# Mutating a minibinder against a bacterial metal-sulfur cluster biosynthetic enzyme

The target is a metal-sulfur cluster biosynthetic enzyme from bacteria.

Target sequence: MPAHYPSLKDYPRDHTSCPALWDALREVMDPEIPVSVVDMGLIVAISQQDGVVNLKLTFTAMGCPATEFILEDVRERLLREPGVKEVQIEVVWDPIWTKARLSEEGVEIMRSWGISA

Starting binder sequence: PVSPAEFYALLDELAEIDPELAAFFRENMDRMLALAASGLLSPRQRRTLARLMRYQLDHIARWIRRQVRRARAARRRQ

Here is the predicted structure of the unmutated complex.
Amino acid sequence: MPAHYPSLKDYPRDHTSCPALWDALREVMDPEIPVSVVDMGLIVAISQQDGVVNLKLTFTAMGCPATEFILEDVRERLLREPGVKEVQIEVVWDPIWTKARLSEEGVEIMRSWGISA
Amino acid sequence: PVSPAEFYALLDELAEIDPELAAFFRENMDRMLALAASGLLSPRQRRTLARLMRYQLDHIARWIRRQVRRARAARRRQ
């Protein structure tokens, strides 16, 4: 079993420096599963300082054809937030994405699409 | 926002540039339409699906148009 997997609970809205950025990312939809990139568990870490957003993002599998779309969509959405001047995105594969990263809503919706968890 | 028919037409244009991505978006829309027609979703799930489908027909459609325009511009510079 993996020893360390960041989860959404490690970034509670009440205790982060960038709750508006998390809200913004909830508007960015995964193009395959009808949930946001947040509910899909793709956001590993996000921080902001002096107008620069640093984002660690992952994907459910390597070689996803929509990777470029998702990266561009995330960047564009975050740049619309007041005070954001630059977005630096790192695609990471550690922690590796697993179904444990899905939110409760994400699990429910995946089940209704007939996708095994 | 575009109609589903207009969206599929945009996917045909995208396929000239990136056929794998076009197929990916096509499969996603096919699945969404099938799920919407199934009658198996709760009211909350139906609202979520409707938001995602509008996202496709509006946001993704605009993104596809930009990619096609960019690719056509790049060809003209050759």

Every structure described here, and every gain, loss or tie in binding, comes from computation rather than measurement.

## The target's acidic helix and the loop around P31

Binder W63, on helix 3, lies against target F69 and E72 and donates a hydrogen bond to E72. Is W63V predicted to bind better or worse than its parent, the starting design?

Result: Far worse. The mutant cannot be placed on the target with confidence. Valine is probably too short to cover this surface, and its branched shape is less suited to a helix. W63 stays.

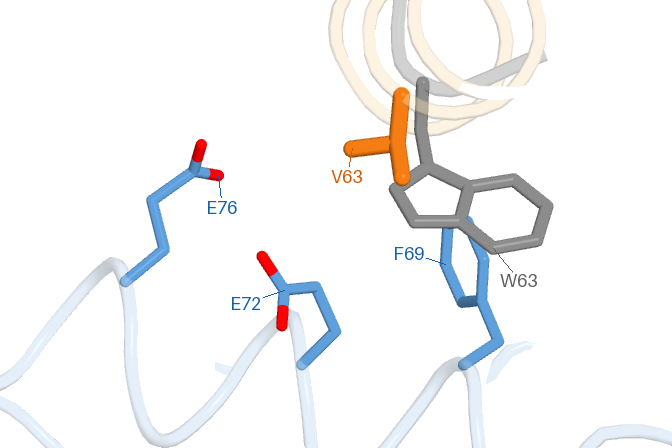
W63V beside target F69, E72 and E76, with the old side chain in gray, the new one in orange and target residues in blue. Dashes in these pictures mark polar contacts in a single prediction; a bond that most other predictions lack is treated as absent in the text.

Binder R31, on helix 2, only grazes target E32 and W113. What consequence would you predict for target engagement from R31V?

Result: Probably much weaker engagement, with no reliable bound structure, so R31 stays. Such light contacts do not explain so large a loss. Arginine may help through its attraction to the acidic target or by supporting its own helix.

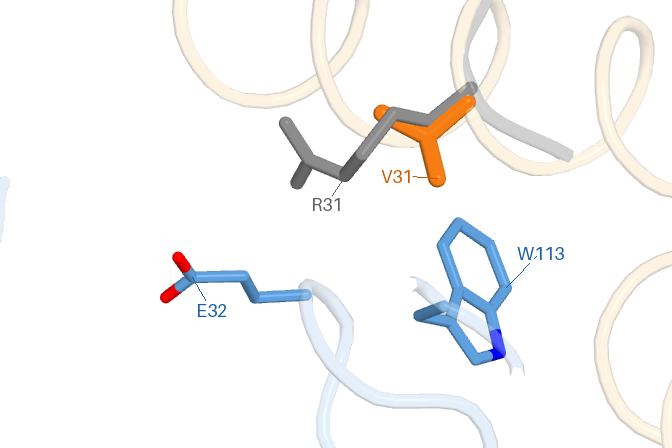
R31V laid onto the parent's pose, near target E32 and W113.

Return to binder W63 and its place against target F69 and E72. If we introduce W63F, should we expect the binder to improve?

Result: Yes, improvement is expected, and this mutant becomes the parent. F63 gives up the hydrogen bond but nestles against target E68, F69 and E72. Elsewhere, binder Q56 gains a hydrogen bond to the backbone of target D30 and contact with P31. Binder R62 forms a salt bridge with target E76, while binder R44 loses its bridge to target E108. Taken with the valine mutant, this suggests that an aromatic ring matters more here than the hydrogen bond.

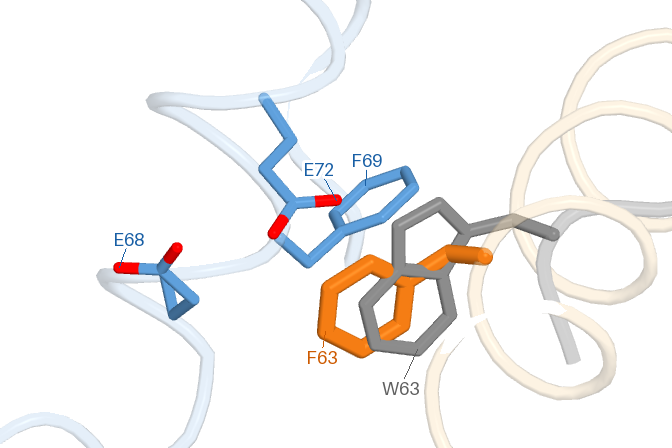
W63F with target E68, F69 and E72.

Binder H59, on helix 3, touches target F69 and D73 and hydrogen-bonds to D73. What outcome for binding would you anticipate from H59R?

Result: Essentially no predicted change, and the parent keeps H59. Arginine forms salt bridges with target D73 and E76, but binder R62 loses its own bridge to E76, and binder Q56 no longer rests on target P31. The gains and losses may simply cancel.

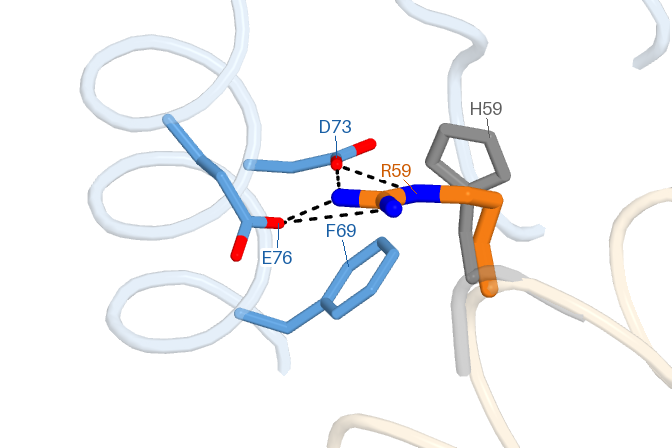
H59R with target F69, D73 and E76.

## The target's loop backbone and nearby surfaces

Binder Q56, on helix 3, hydrogen-bonds to the backbone of target D30 and leans on P31. Would leaving Q56M untested mean missing a better predicted binder?

Result: No, predicted binding falls sharply, and no trustworthy complex emerges. Methionine is similar in size but has no amide, so it probably leaves the loop's backbone without a polar partner. Q56 stays.

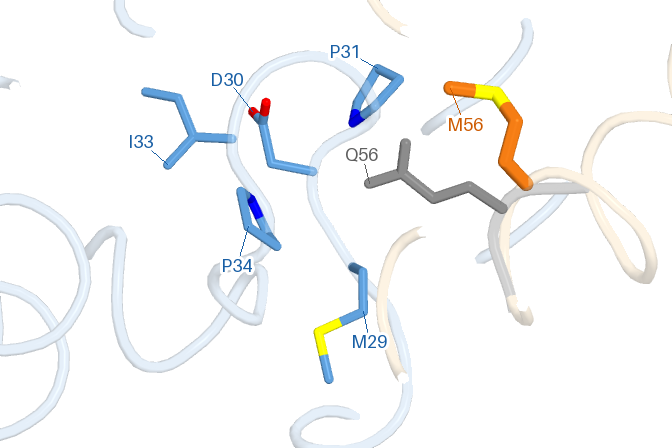
Q56M laid onto the parent's pose, with target M29, D30, P31, I33 and P34.

Binder N28 reaches the same loop from helix 2, hydrogen-bonding to the backbone of target P31 and touching E32. Does N28D leave predicted binding better or worse than the parent's?

Result: Worse, so N28 stays. Aspartate still touches target E32, but now places a negative charge beside it and loses the bond to P31. Binder R31 also loses a hydrogen bond to the backbone of target E32, although binder L52 gains contact with target I33. Charge repulsion and the missing hydrogen-bond donor are the likely costs.

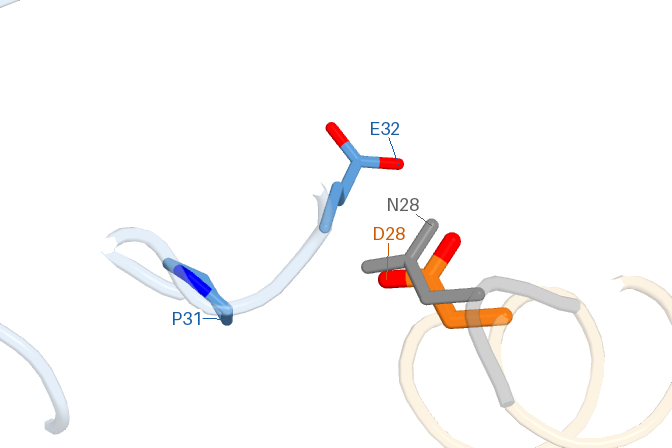
N28D with target P31 and E32.

On binder helix 2, E20 rests against target P65, and M32 against target W113. What do you predict for engagement when E20Y and M32A are made together?

Result: Probably much weaker engagement. The binder's placement becomes uncertain, and neither mutation is kept. Tyrosine may crowd target P65, or alanine may leave target W113 less covered, but the pair does not separate these possibilities.

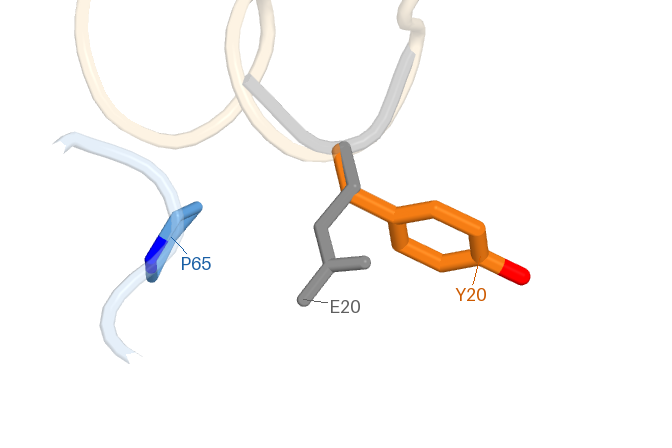
E20Y laid onto the parent's pose, beside target P65.

Binder Y55, on helix 3, lies against target V28 and M29 and hydrogen-bonds to the target's M29 backbone and to D73. Should we expect Y55L to improve the binder?

Result: No, expect a decline, and Y55 stays. Leucine only brushes target E27, and binder R62 now sits near the like charge of target R80. Tyrosine appears to link the target's loop to its acidic helix, using reach and a hydroxyl group that leucine lacks.

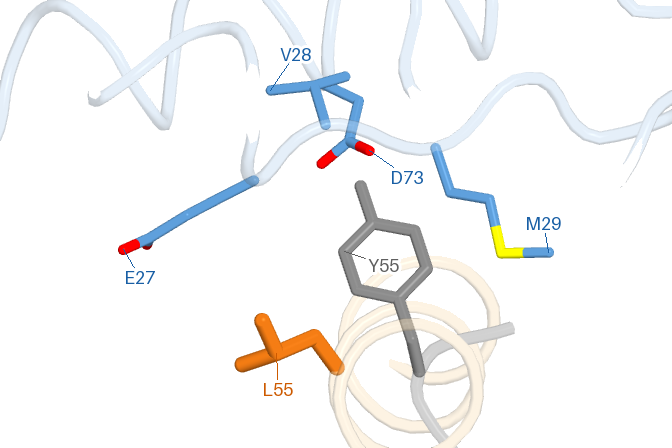
Y55L with target E27, V28, M29 and D73.

The binder's own M29, on helix 2, makes no lasting contact with the target, whereas binder Q56 engages target D30 and P31. What would you anticipate from M29I combined with Q56N?

Result: A large predicted decline, with no dependable binding arrangement, so the parent stands. Asparagine keeps the amide but shortens its reach, while isoleucine could disturb the binder's internal packing. Either mutation, or their combination, could be responsible.

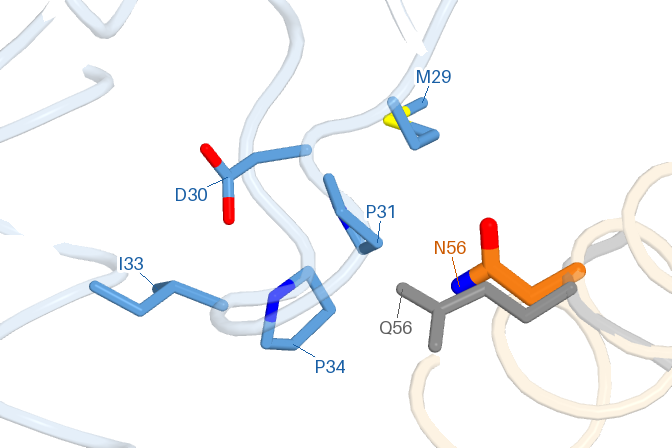
Q56N laid onto the parent's pose, with target M29, D30, P31, I33 and P34.

Consider binder N28 again, bonded to the backbone of target P31 and next to E32. Would skipping N28E mean missing a better predicted binder?

Result: No, modelled binding is far worse, and the complex is poorly defined. N28 stays. Like aspartate, charged glutamate cannot donate the hydrogen bond, and it probably repels target E32.

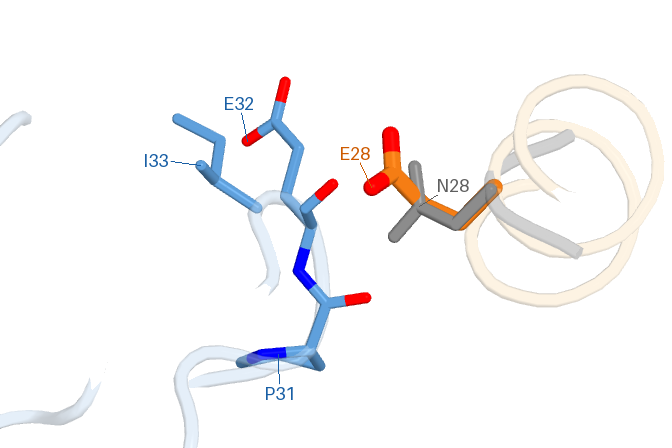
N28E laid onto the parent's pose, with target P31, E32 and I33.

Binder L10, on helix 1, has no consistent target contact, and binder Q56 meets the target loop at D30 and P31. Is the L10A and Q56D mutant predicted to bind better or worse?

Result: Far worse, with no convincing docked position, and both mutations are set aside. Aspartate brings a negative charge to an already acidic loop, and alanine may loosen the binder's core. Their shares of the loss are unknown.

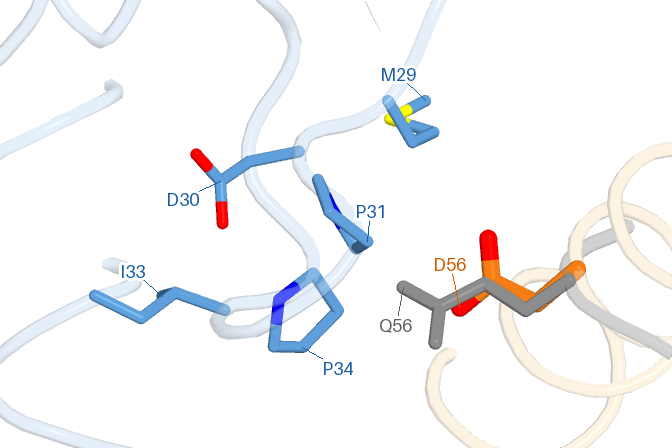
Q56D laid onto the parent's pose, with target M29, D30, P31, I33 and P34.

## Along binder helix 3 and its neighbors on helix 2

Binder Q67, on helix 3, makes only glancing contact with target E72. What is the likely consequence of Q67K for target engagement?

Result: Much stronger engagement is predicted, and Q67K joins W63F in the parent. Lysine forms a salt bridge with target E68, and binder T48 gains contact with target P34. The likely benefit is a positive partner for another of the target's acidic side chains, gained without displacing an existing bridge.

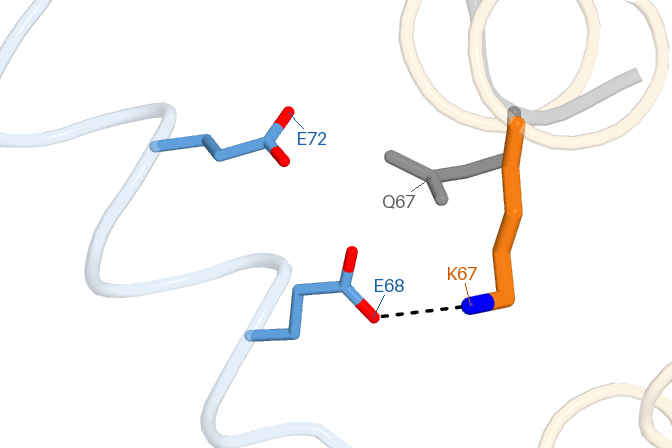
Q67K with target E68 and E72.

Binder N28 bonds to the backbone of target P31 and touches E32, while binder Q45, on helix 3, hydrogen-bonds to the backbone of target S112. If we introduce N28W and Q45L, should we expect improvement?

Result: No, expect a decline, and neither is kept. Tryptophan preserves the bond to target P31 but no longer lies against E32. Leucine touches target S112 without hydrogen-bonding. These losses may outweigh a new bond from binder Q56 to the backbone of target M29, though neither mutation can be singled out.

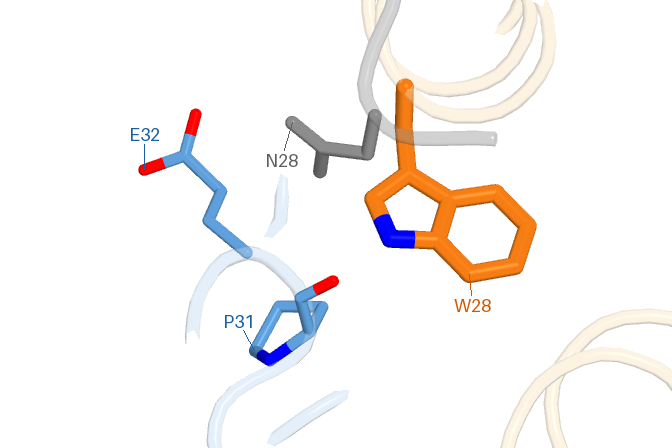
N28W with target P31 and E32.

On helix 3, binder L49 sits against target W113. Binder Q56 now hydrogen-bonds to the backbone of target D30 and P31, and also rests on P31. What would you anticipate from L49R with Q56M?

Result: A steep predicted decline, with no credible bound model, so the parent is unchanged. Q56M alone is very damaging in the earlier parent and could account for this. The mutant therefore says little about arginine at position 49.

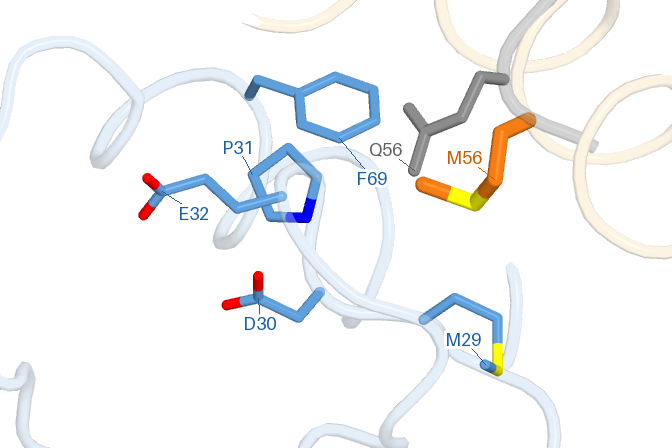
Q56M laid onto the parent's pose, with target M29, D30, P31, E32 and F69.

Binder Y55 still spans target V28, M29 and D73. Would passing over Y55K mean missing a better predicted binder?

Result: No, computed binding is far worse, and Y55 stays. The binder adopts a different pose, in which lysine pairs with target E68. As with leucine, losing tyrosine's ring and hydroxyl probably removes an anchor, and a salt bridge elsewhere does not make up for it.

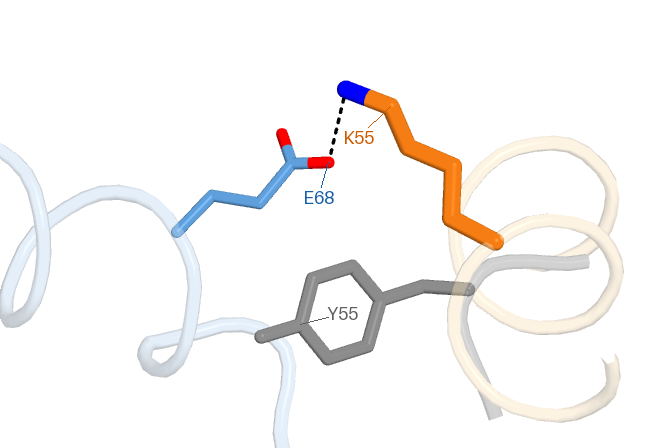
Y55K near target E68, with the parent laid onto the mutant's pose.

Binder Q56 holds the backbone of target D30 and P31, and binder I60, a helical turn away, touches target F69. Do Q56N and I60A together leave predicted binding better or worse?

Result: Better, and both pass into the parent. N56 keeps the packing and backbone bond at target P31 but drops the bond to D30, while A60 still reaches target F69. The smaller side chains may let the helix fit more comfortably, although the contacts alone do not explain the gain. Q56N fares far worse when paired with M29I in an earlier parent, so its surroundings may matter, and neither mutation earns the credit alone.

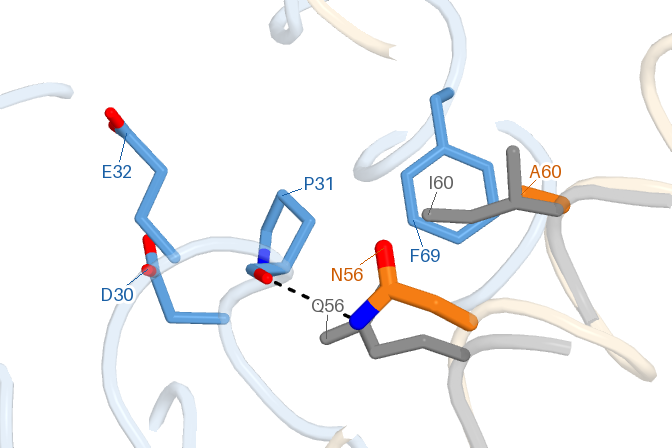
Q56N and I60A with target D30, P31, E32 and F69.

Binder E20 touches target P65, and binder R66, on helix 3, forms salt bridges with target E72 and E76. What do you predict for engagement from E20T plus R66N?

Result: Probably much weaker engagement, with no well-supported pose, and neither mutation is kept. Asparagine lacks the charge and length for those bridges, which is a plausible cause. However, both mutants that alter E20 fare badly, so that position may also contribute.

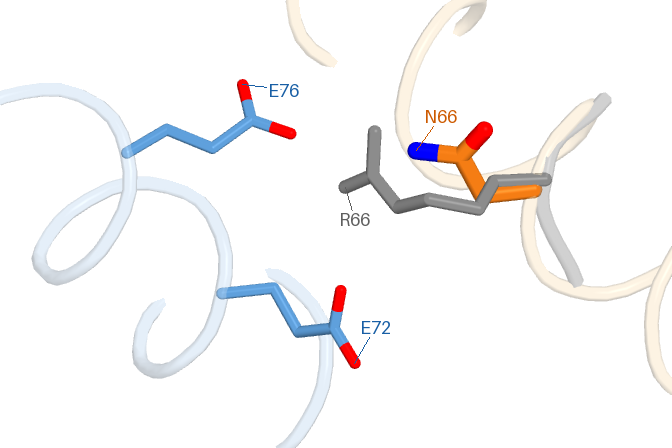
R66N laid onto the parent's pose, with target E72 and E76.

## The whole interface

The best design in the series carries Q56N, I60A, W63F and Q67K, and is predicted to bind far better than the starting design.

Final binder sequence: PVSPAEFYALLDELAEIDPELAAFFRENMDRMLALAASGLLSPRQRRTLARLMRYNLDHAARFIRRKVRRARAARRRQ

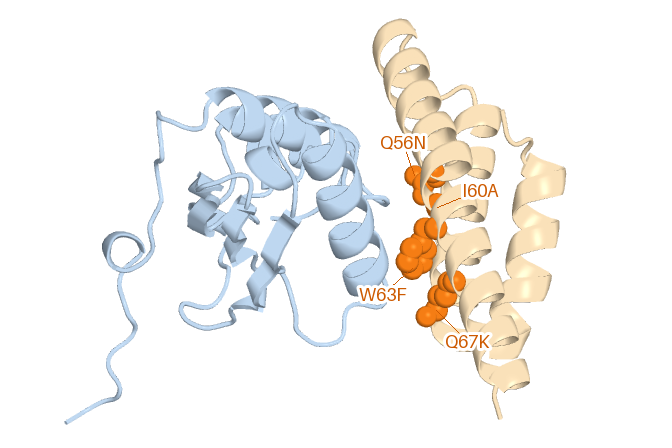
The final complex, with the target in pale blue, the binder in pale orange and side chains that differ from the start as orange spheres.

At the target's loop around P31, the predictions favor neutral amides that can hydrogen-bond to the backbone: asparagine at binder position 28, and at 56 either glutamine or, together with A60, asparagine. They favor tyrosine at 55 to connect that loop with target D73, and arginine over valine at 31.

Around target F69, they favor an aromatic ring at binder position 63, with phenylalanine ahead of tryptophan. Binder F25, H59 and A60 complete this patch, and arginine does about as well as histidine at 59. Target E68, E72 and E76 are matched by long, positive side chains at binder positions 62, 66, 67 and 70, with the clearest evidence for K67.

The modelled interface also has nonpolar packing from binder L21 and F24 near target P65, binder L52 near target P34, and binder L35 and L49 on target W113, although none of these is tested alone.

The predictions argue against acidic side chains facing the P31 loop, methionine at binder position 56, valine at 63, and leucine or lysine at 55. They favor added positive charge where it meets an available acidic partner and leaves the aromatic packing and backbone hydrogen bonds in place.